# Fitting a nanobody to a Paenibacillus FeS cluster biogenesis protein

The surface this nanobody covers centres on a helical stretch of a Paenibacillus FeS cluster biogenesis domain-containing protein, where aromatic side chains and a valine sit beside an arginine. Structures and changes in binding are computed predictions, with no measurement to confirm them.

Target: MKITFSPAAIERLTSELSGQSSRLKLLYDTEGCGCVMNGVPTLLRIEQPEEGDVKAVSSPYEIWYEKRYEVFFEDELKVDYRPGTPSFILRSDNQTYTTHLLLLK

Starting nanobody: EVQLVESGGGLVQPGGSLRLSCTASGMISGPYIIGWYRQAPGNQRELAATIASNGTTYYADSVKGRFTISRDKNTVYLQMNSLKPEDTAVYYCHLLIRNSHPGLSDYWGQGTQVTVSS

Modelled complex:
């Protein structure tokens, strides 16, 4: 799975991470609460990947995702950012996955 | 609307085997993940095994090498070998499908009891 970032998303995300190099994980559910949810994608800052995580082809950020949910995503995704909002946009050329992609720390 | 019908639970001695089955009734279009969660008394429900519509399988560490998930049409099977008392739980069939919006719909079976006792 390939994930790219728009210039606006890079500017905002780098600011949110305080310029620190960070590993991110694309969650398709809120796994941290033990819930199985109607999937709303979320970005999570992680220290290290867990078993079952795989590394996406991504730039400029290191992104991991759960392999078992890969079937729900297209091969190429883009993270965009609408200035003036608290959230990012996850989309592909064919659809928008969410306009409320949150970054959790 | 999808309904899940489970079968195959029961009582078995340690080291024994059981085969669970779950049949999905209704139309499933698009990507999906189907599999099994389990819940022992006093514990949170935990994932055991899944199979995706593209054939990708996943196993929790506690069951790897002992459980095998497979799919034939609308029926998913969990072959459980080398069963241990720790595998005692209610096993729930779970179907996760992507709807027409960016989201998932989930469906649960009623659960089937698996008891492993010496």
């Amino acid at each position: 799975m390939k994930i790219t970032f728009s210039p606006a998303a890079i500017e905002r995300l780098t600011s949110e991470l305080s310029g620190q190099s960070s590993r991110l994980k694309l969650l398709y559910d809120t796994e941290g609460c033990g819930c199985v949810m109607n999937g709303v994608p979320t970005l999570l800052r992680i220290e290290q990947p867990e078993e079952g995580d795989v590394k996406a082809v991504s730039s400029p950020y290191e992104i991991w995702y759960e392999k078992r949910y890969e079937v729900f995503f297209e091969d190429e995704l883009k993270v965009d950012y609408r200035p003036g909002t608290p959230s990012f946009i996850l989309r592909s050329d064919n659809q928008t996955y969410t306009t409320h992609l949150l970054l959790l720390k | 609307e999808v309904q899940l019908v489970e079968s195959g639970g029961g009582l078995v001695q340690p080291g024994g085997s059981l085969r669970l089955s779950c049949t999905a009734s209704g139309m499933i279009s698009g990507p999906y993940i189907i599999g099994w969660y389990r819940q022992a008394p006093g514990n949170q429900r935990e994932l055991a095994a899944t199979i995706a519509s593209n054939g990708t399988t996943y196993y929790a560490d506690s069951v790897k090498g002992r459980f095998t998930i497979s799919r034939d049409k609308n029926t998913v099977y969990l072959q459980m070998n080398s069963l241990k008392p720790e595998d005692t739980a209610v096993y729930y069939c779970h179907l996760l499908i992507r709807n027409s919006h960016p989201g998932l719909s989930d469906y649960w079976g009623q659960g089937t009891q698996v008891t492993v006792s010496s």

Numbering is sequential along each chain, without antibody conventions. Each step makes swaps in the baseline, the best binder so far.

## Step 1

Problem: Do Leu96Glu, Arg98Ala, His101Asn and Ser105Thr reduce predicted affinity?

Solution: Yes, they reduce it. In the baseline's CDR3 loop, Leu96 rests against target Tyr69 and Phe72, while Arg98 lies on Phe72 and hydrogen-bonds to its backbone. The variant cannot be placed reliably, so its contacts are unknown.

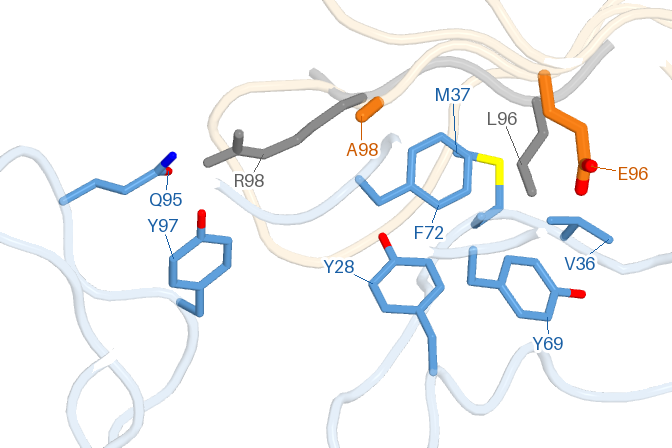
Arg98Ala and Leu96Glu near target Tyr69 and Phe72, with old side chains gray, new ones orange and target residues blue. Only one of the repeated predictions is pictured each time, with dashes for its possible hydrogen bonds; the text goes by what most predictions agree on, which may be fewer bonds.

## Step 2

Problem: Does predicted binding survive Ser105Tyr intact?

Solution: Yes, and it improves, making this the baseline. The serine has no lasting contact, whereas tyrosine reaches target Val36 and Asn38 and hydrogen-bonds to Asn38. Binder Asp106 gains a hydrogen bond to target Met37's backbone, though binder Lys64 loses its salt bridge to Glu51. The ring's longer reach probably helps.

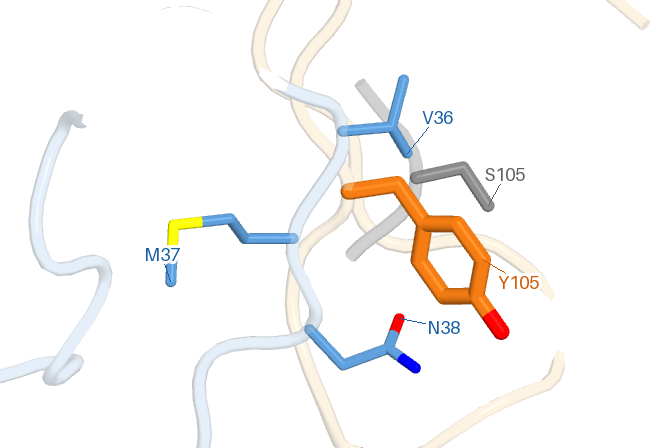
Ser105Tyr with target Val36, Met37 and Asn38.

## Step 3

Problem: Do Tyr58Thr, Arg98Leu, Leu104Tyr and Tyr107Ser improve predicted binding?

Solution: No, they make it far worse, with no dependable pose. Baseline Leu104 nestles among target Tyr28, Thr30, Tyr69 and Phe72, its backbone hydrogen-bonded to Gly39's. Tyrosine may crowd that space, although the other swaps could contribute.

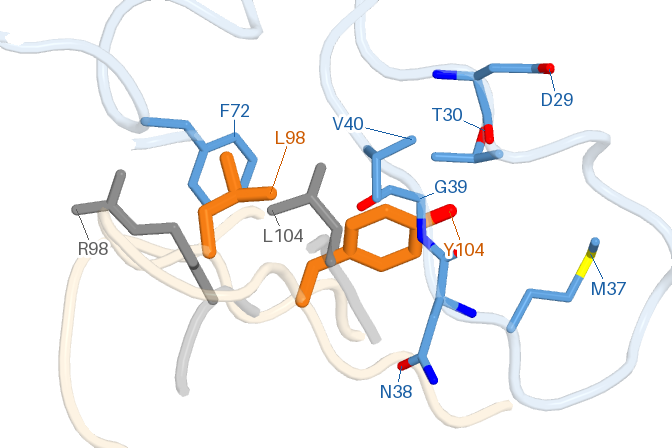
Leu104Tyr and Arg98Leu, overlaid on the baseline pose, with target Gly39 and Phe72.

## Step 4

Problem: If I introduce Ile33Arg, Leu96Met, Arg98Tyr and Tyr107Leu, does predicted binding go down?

Solution: Yes, it drops sharply, and placement becomes uncertain. Baseline Ile33, in CDR1, meets target Tyr69, Val71 and Phe72. Burying a charge against this greasy patch is one plausible cost.

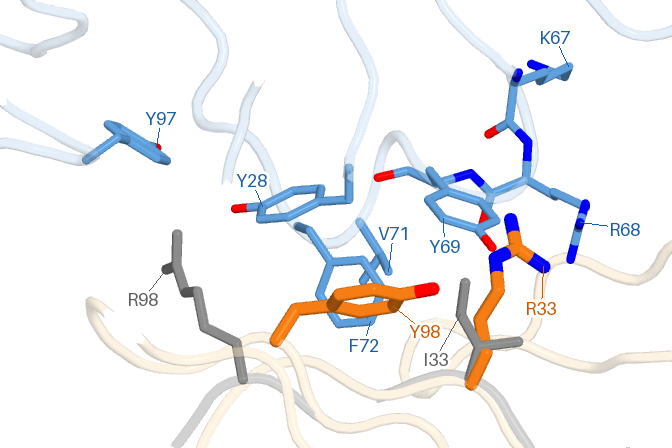
Arg98Tyr and Ile33Arg, overlaid on the baseline pose, with target Tyr69, Val71 and Phe72.

## Step 5

Problem: Would you keep or drop the variant with Tyr58Ser, Leu96Phe, Arg98Asn and Tyr105Phe?

Solution: Drop it; predicted binding suffers greatly. No trustworthy pose emerges, but the swaps remove the CDR2 ring lying against target Arg68 and the hydroxyl at binder position 105, which hydrogen-bonds to Asn38 in the baseline.

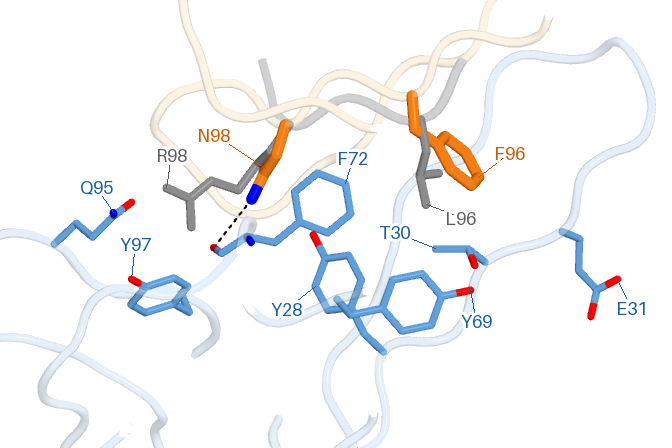
Leu96Phe and Arg98Asn with target Tyr28, Tyr69 and Phe72.

## Step 6

Problem: Briefly, how do Leu96Gln, Ile97Tyr, Pro102Met and Tyr107Trp change predicted binding?

Solution: They erode it severely. In the baseline, Pro102 meets target Tyr97 and Tyr107 meets target Val36. Bulkier residues may distort CDR3, but without a credible pose the cause stays open.

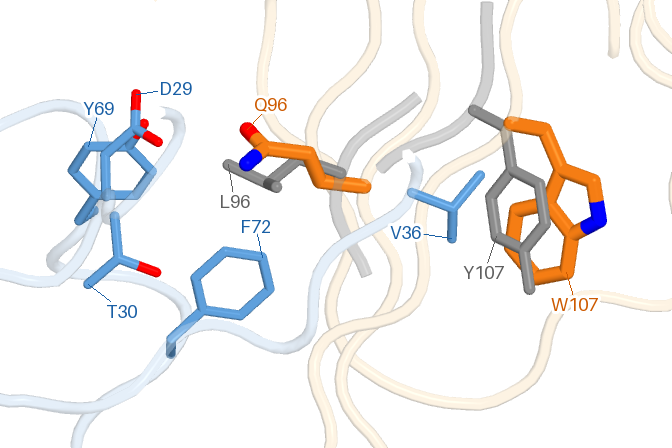
Leu96Gln and Tyr107Trp with target Val36, Tyr69 and Phe72.

## Step 7

Problem: Do Pro31Met, Arg98Ile, Leu104Phe and Tyr107Leu reduce predicted affinity?

Solution: Yes, greatly, leaving the pose unresolved. Baseline Pro31 sits against target Val71 and Phe72. Every replacement is hydrophobic, which suggests that this surface needs the right shape as well as greasiness.

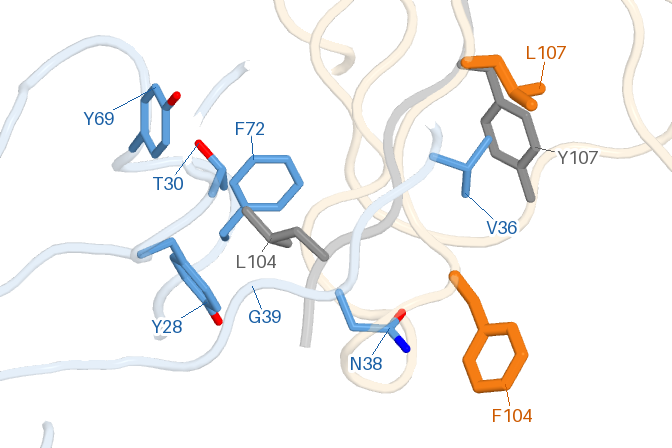
Leu104Phe and Tyr107Leu, overlaid on the baseline pose, with target Tyr28, Val36 and Phe72.

## Step 8

Problem: Does predicted binding survive Tyr32Phe, Ile33Val, Leu104Ile and Tyr105His intact?

Solution: No, it weakens. Binder Val33 keeps target Phe72 but loses Tyr69 and Val71. Ile104 holds none of leucine's contacts, perhaps because it branches nearer the backbone, and His105 touches Asn38 without hydrogen-bonding. The Lys64 salt bridge returns, while Asp106's bond to target Met37 disappears.

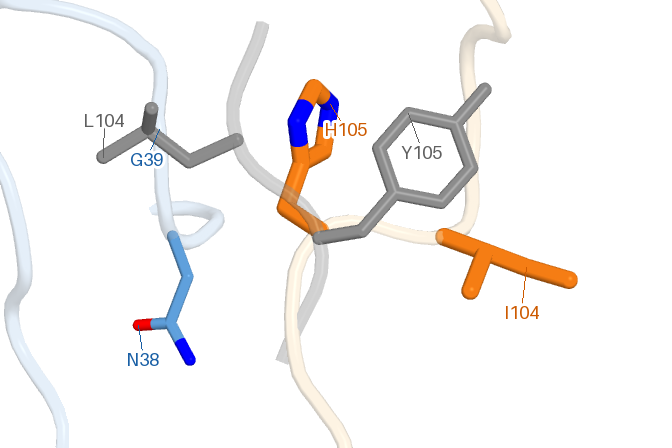
Leu104Ile and Tyr105His with target Asn38 and Gly39, the old binder overlaid on the new pose.

## Step 9

Problem: Does Arg98Thr improve predicted binding?

Solution: No, it makes it far worse, and the binder has no reliable placement. This lone swap shows that position 98 matters. Short, branched threonine probably cannot cover target Phe72 as arginine's long chain does.

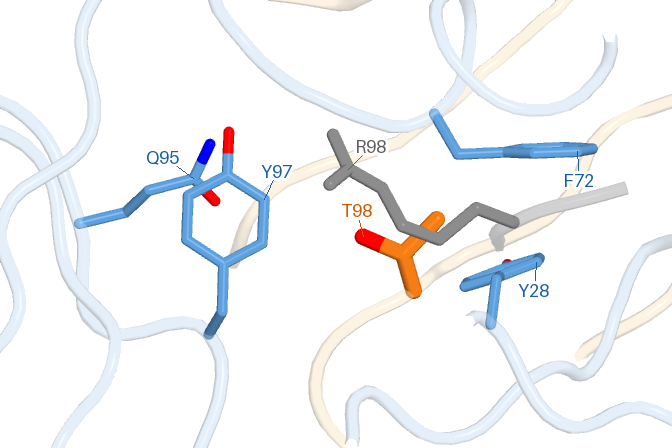
Arg98Thr with target Tyr28 and Phe72.

## Step 10

Problem: If I introduce Tyr32Trp, Ile97Val, Arg98Leu and Pro102Gly, does predicted binding go down?

Solution: No, it goes up, giving a new baseline. Leu98 still covers target Phe72, so arginine's hydrogen bond is dispensable here. Binder Trp32, Val97 and Gly102 only graze the target. Framework Tyr37 and Arg45 now meet target Cys33, and Tyr37 also meets Gly34, while Tyr105 largely lets go. No single swap can take the credit.

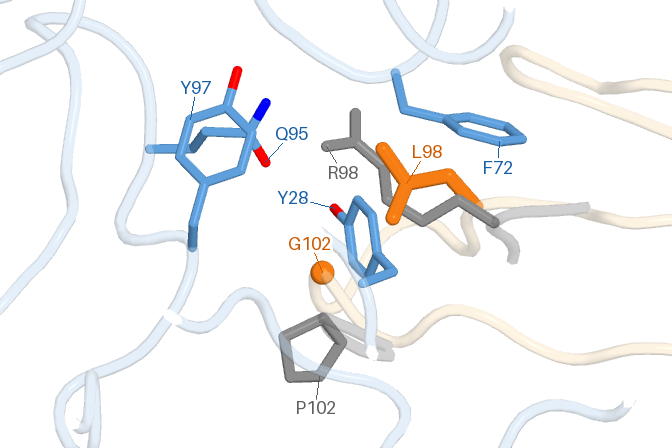
Arg98Leu and Pro102Gly with target Tyr28, Phe72 and Tyr97.

## Step 11

Problem: Would you keep or drop the variant with Pro31Ala, Ile33Leu, Thr50Glu and Thr56Arg?

Solution: Drop it; predicted binding suffers badly, with no convincing pose. The baseline threonines contribute little contact, whereas Pro31 and Ile33 both cover target Val71 and Phe72. Reshaping them may spoil that fit, though the added charges could also matter.

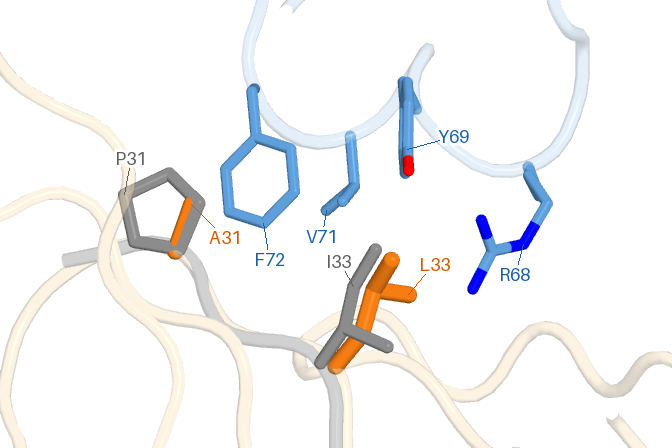
Ile33Leu and Pro31Ala with target Tyr69, Val71 and Phe72.

## Step 12

Problem: Briefly, how does Leu96Glu alone change predicted binding?

Solution: It erodes it. Glutamate forms a salt bridge with target Arg68 and a hydrogen bond with Tyr69, but gives up leucine's contact with Phe72. Binder Asp61 gains target Glu51 and Leu98 gains Tyr28, while the framework leaves Cys33 and Gly34. In this setting, the new bonds apparently do not repay the losses.

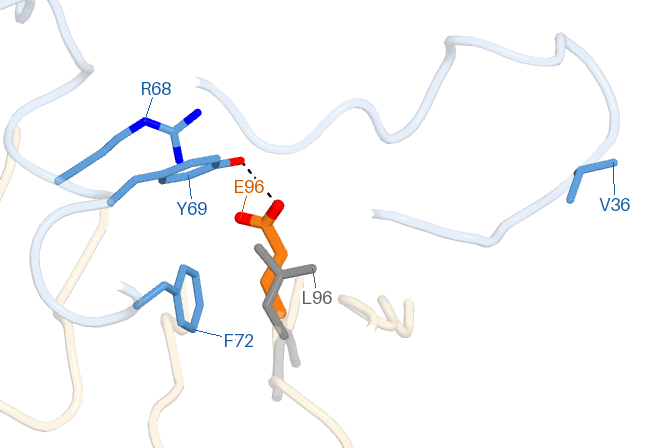
Leu96Glu with target Arg68, Tyr69 and Phe72.

## Step 13

Problem: Do Trp32Tyr, Thr56Ala, Gly103Arg and Asp106Leu reduce predicted affinity?

Solution: Yes, they reduce it. Leu106 leans on target Met37, but its side chain cannot replace aspartate's hydrogen bond to Val36's backbone. Binder Arg103 merely brushes target Asn38, Gly39 and Val40. Leu98 gains Tyr28, but the framework again leaves Cys33 and Gly34. Either loss may contribute.

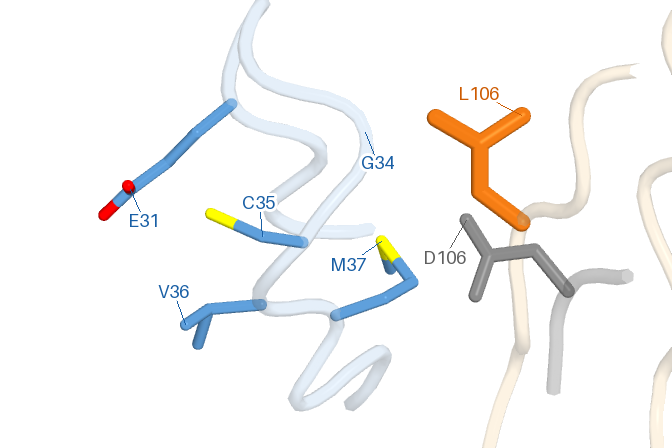
Asp106Leu with target Val36 and Met37.

## Step 14

Problem: Does predicted binding survive Pro31Glu, His94Phe, Gly102Arg and Tyr105Phe intact?

Solution: No, it weakens drastically, and the pose is uncertain. Of the replaced residues, only Pro31 makes firm contact, with target Val71 and Phe72. A carboxylate probably suits that nonpolar spot poorly, and losing glycine may restrict CDR3.

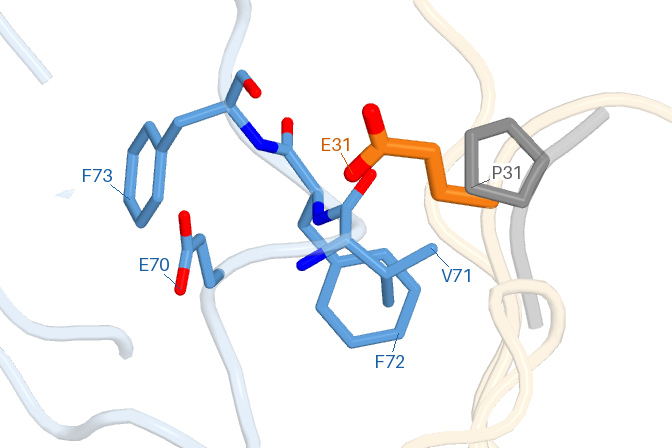
Pro31Glu, overlaid on the baseline pose, with target Glu70, Val71 and Phe72.

## Step 15

Problem: Do Thr56Ala, Leu96Glu, Gly103Arg and Asp106Gln improve predicted binding?

Solution: Yes, and this becomes the baseline. The binder shifts, leaving target Cys33 and Gly34. Glu96 again pairs with target Arg68 and Tyr69, and framework Tyr37 now hydrogen-bonds to Arg68. Arg103 bonds to target Asn38's backbone and rests on Val40, Gln106 trades Val36 for a hydrogen bond to Thr30, and Ala56 makes no lasting contact. All but Asp106Gln appear in earlier, weaker variants, so the combination may be what counts.

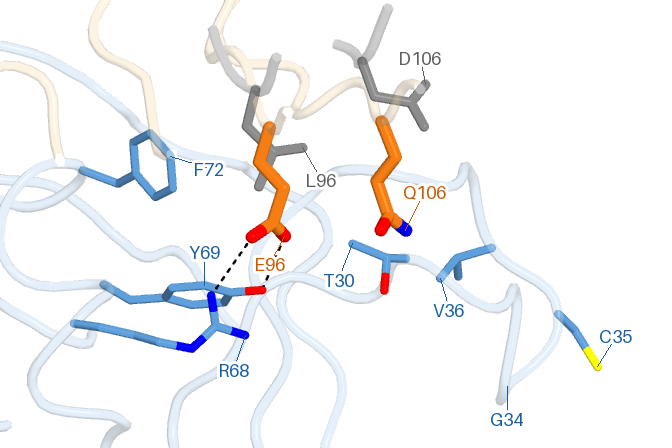
Leu96Glu and Asp106Gln with target Thr30, Arg68 and Tyr69.

## Step 16

Problem: If I introduce Pro31Asn, Trp32Ser, Tyr58Asn and Leu98His, does predicted binding go down?

Solution: Yes, it drops steeply, with no dependable placement. Baseline Pro31 and Leu98 cover target Phe72, Leu98 also reaches Tyr28, and Tyr58 meets Gly52 and Arg68. More polar replacements probably serve these close contacts poorly.

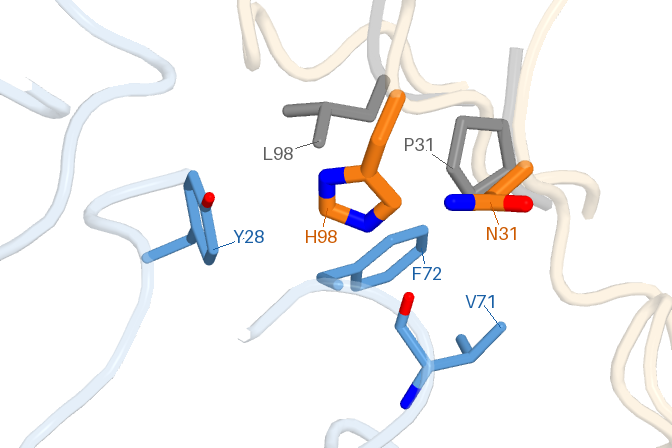
Pro31Asn and Leu98His, overlaid on the baseline pose, with target Tyr28 and Phe72.

## Step 17

Problem: Would you keep or drop the variant with Asn54Asp, Tyr58Phe, Leu98Val and Leu104Tyr?

Solution: Drop it; predicted binding suffers greatly, and the pose is unresolved. Both baseline leucines touch target Tyr28 and Phe72, where valine may be too short and tyrosine too large. Binder Asp54 would also put charge beside target Val71.

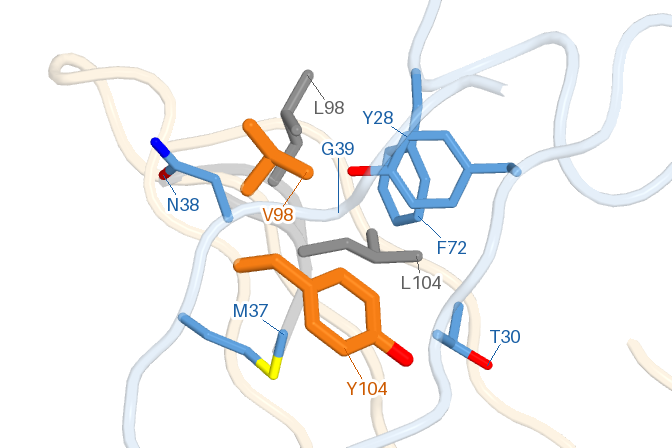
Leu104Tyr and Leu98Val with target Tyr28, Gly39 and Phe72.

## What this target wants

The best design comes from step 15 and carries the swaps from steps 2 and 10. It is predicted to bind far better than the start, with moderate confidence in its interface.

Final nanobody: EVQLVESGGGLVQPGGSLRLSCTASGMISGPWIIGWYRQAPGNQRELAATIASNGATYYADSVKGRFTISRDKNTVYLQMNSLKPEDTAVYYCHLEVLNSHGRLYQYWGQGTQVTVSS

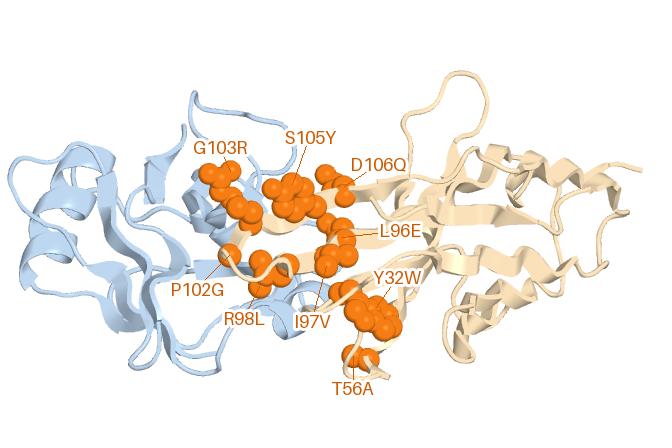
The final complex, with the target pale blue, the binder pale orange and side chains changed from the start as orange spheres.

The predictions favor nonpolar cover of target Phe72 and its neighbours by binder Pro31, Ile33, Leu98 and Leu104, with Ala52 and Asn54 against Val71. At the edges they favor polar partners in combination: binder Glu96 and Tyr37 for Arg68, Arg103 for Asn38's backbone, and Gln106 for Thr30. Binder Tyr58 and Leu47 also lie against Arg68.

They disfavor threonine at binder position 98 and Glu96 introduced alone. Every variant changing Pro31, Ile33, Tyr58 or Leu104 also fares worse, though always alongside other swaps, so these are best left in place.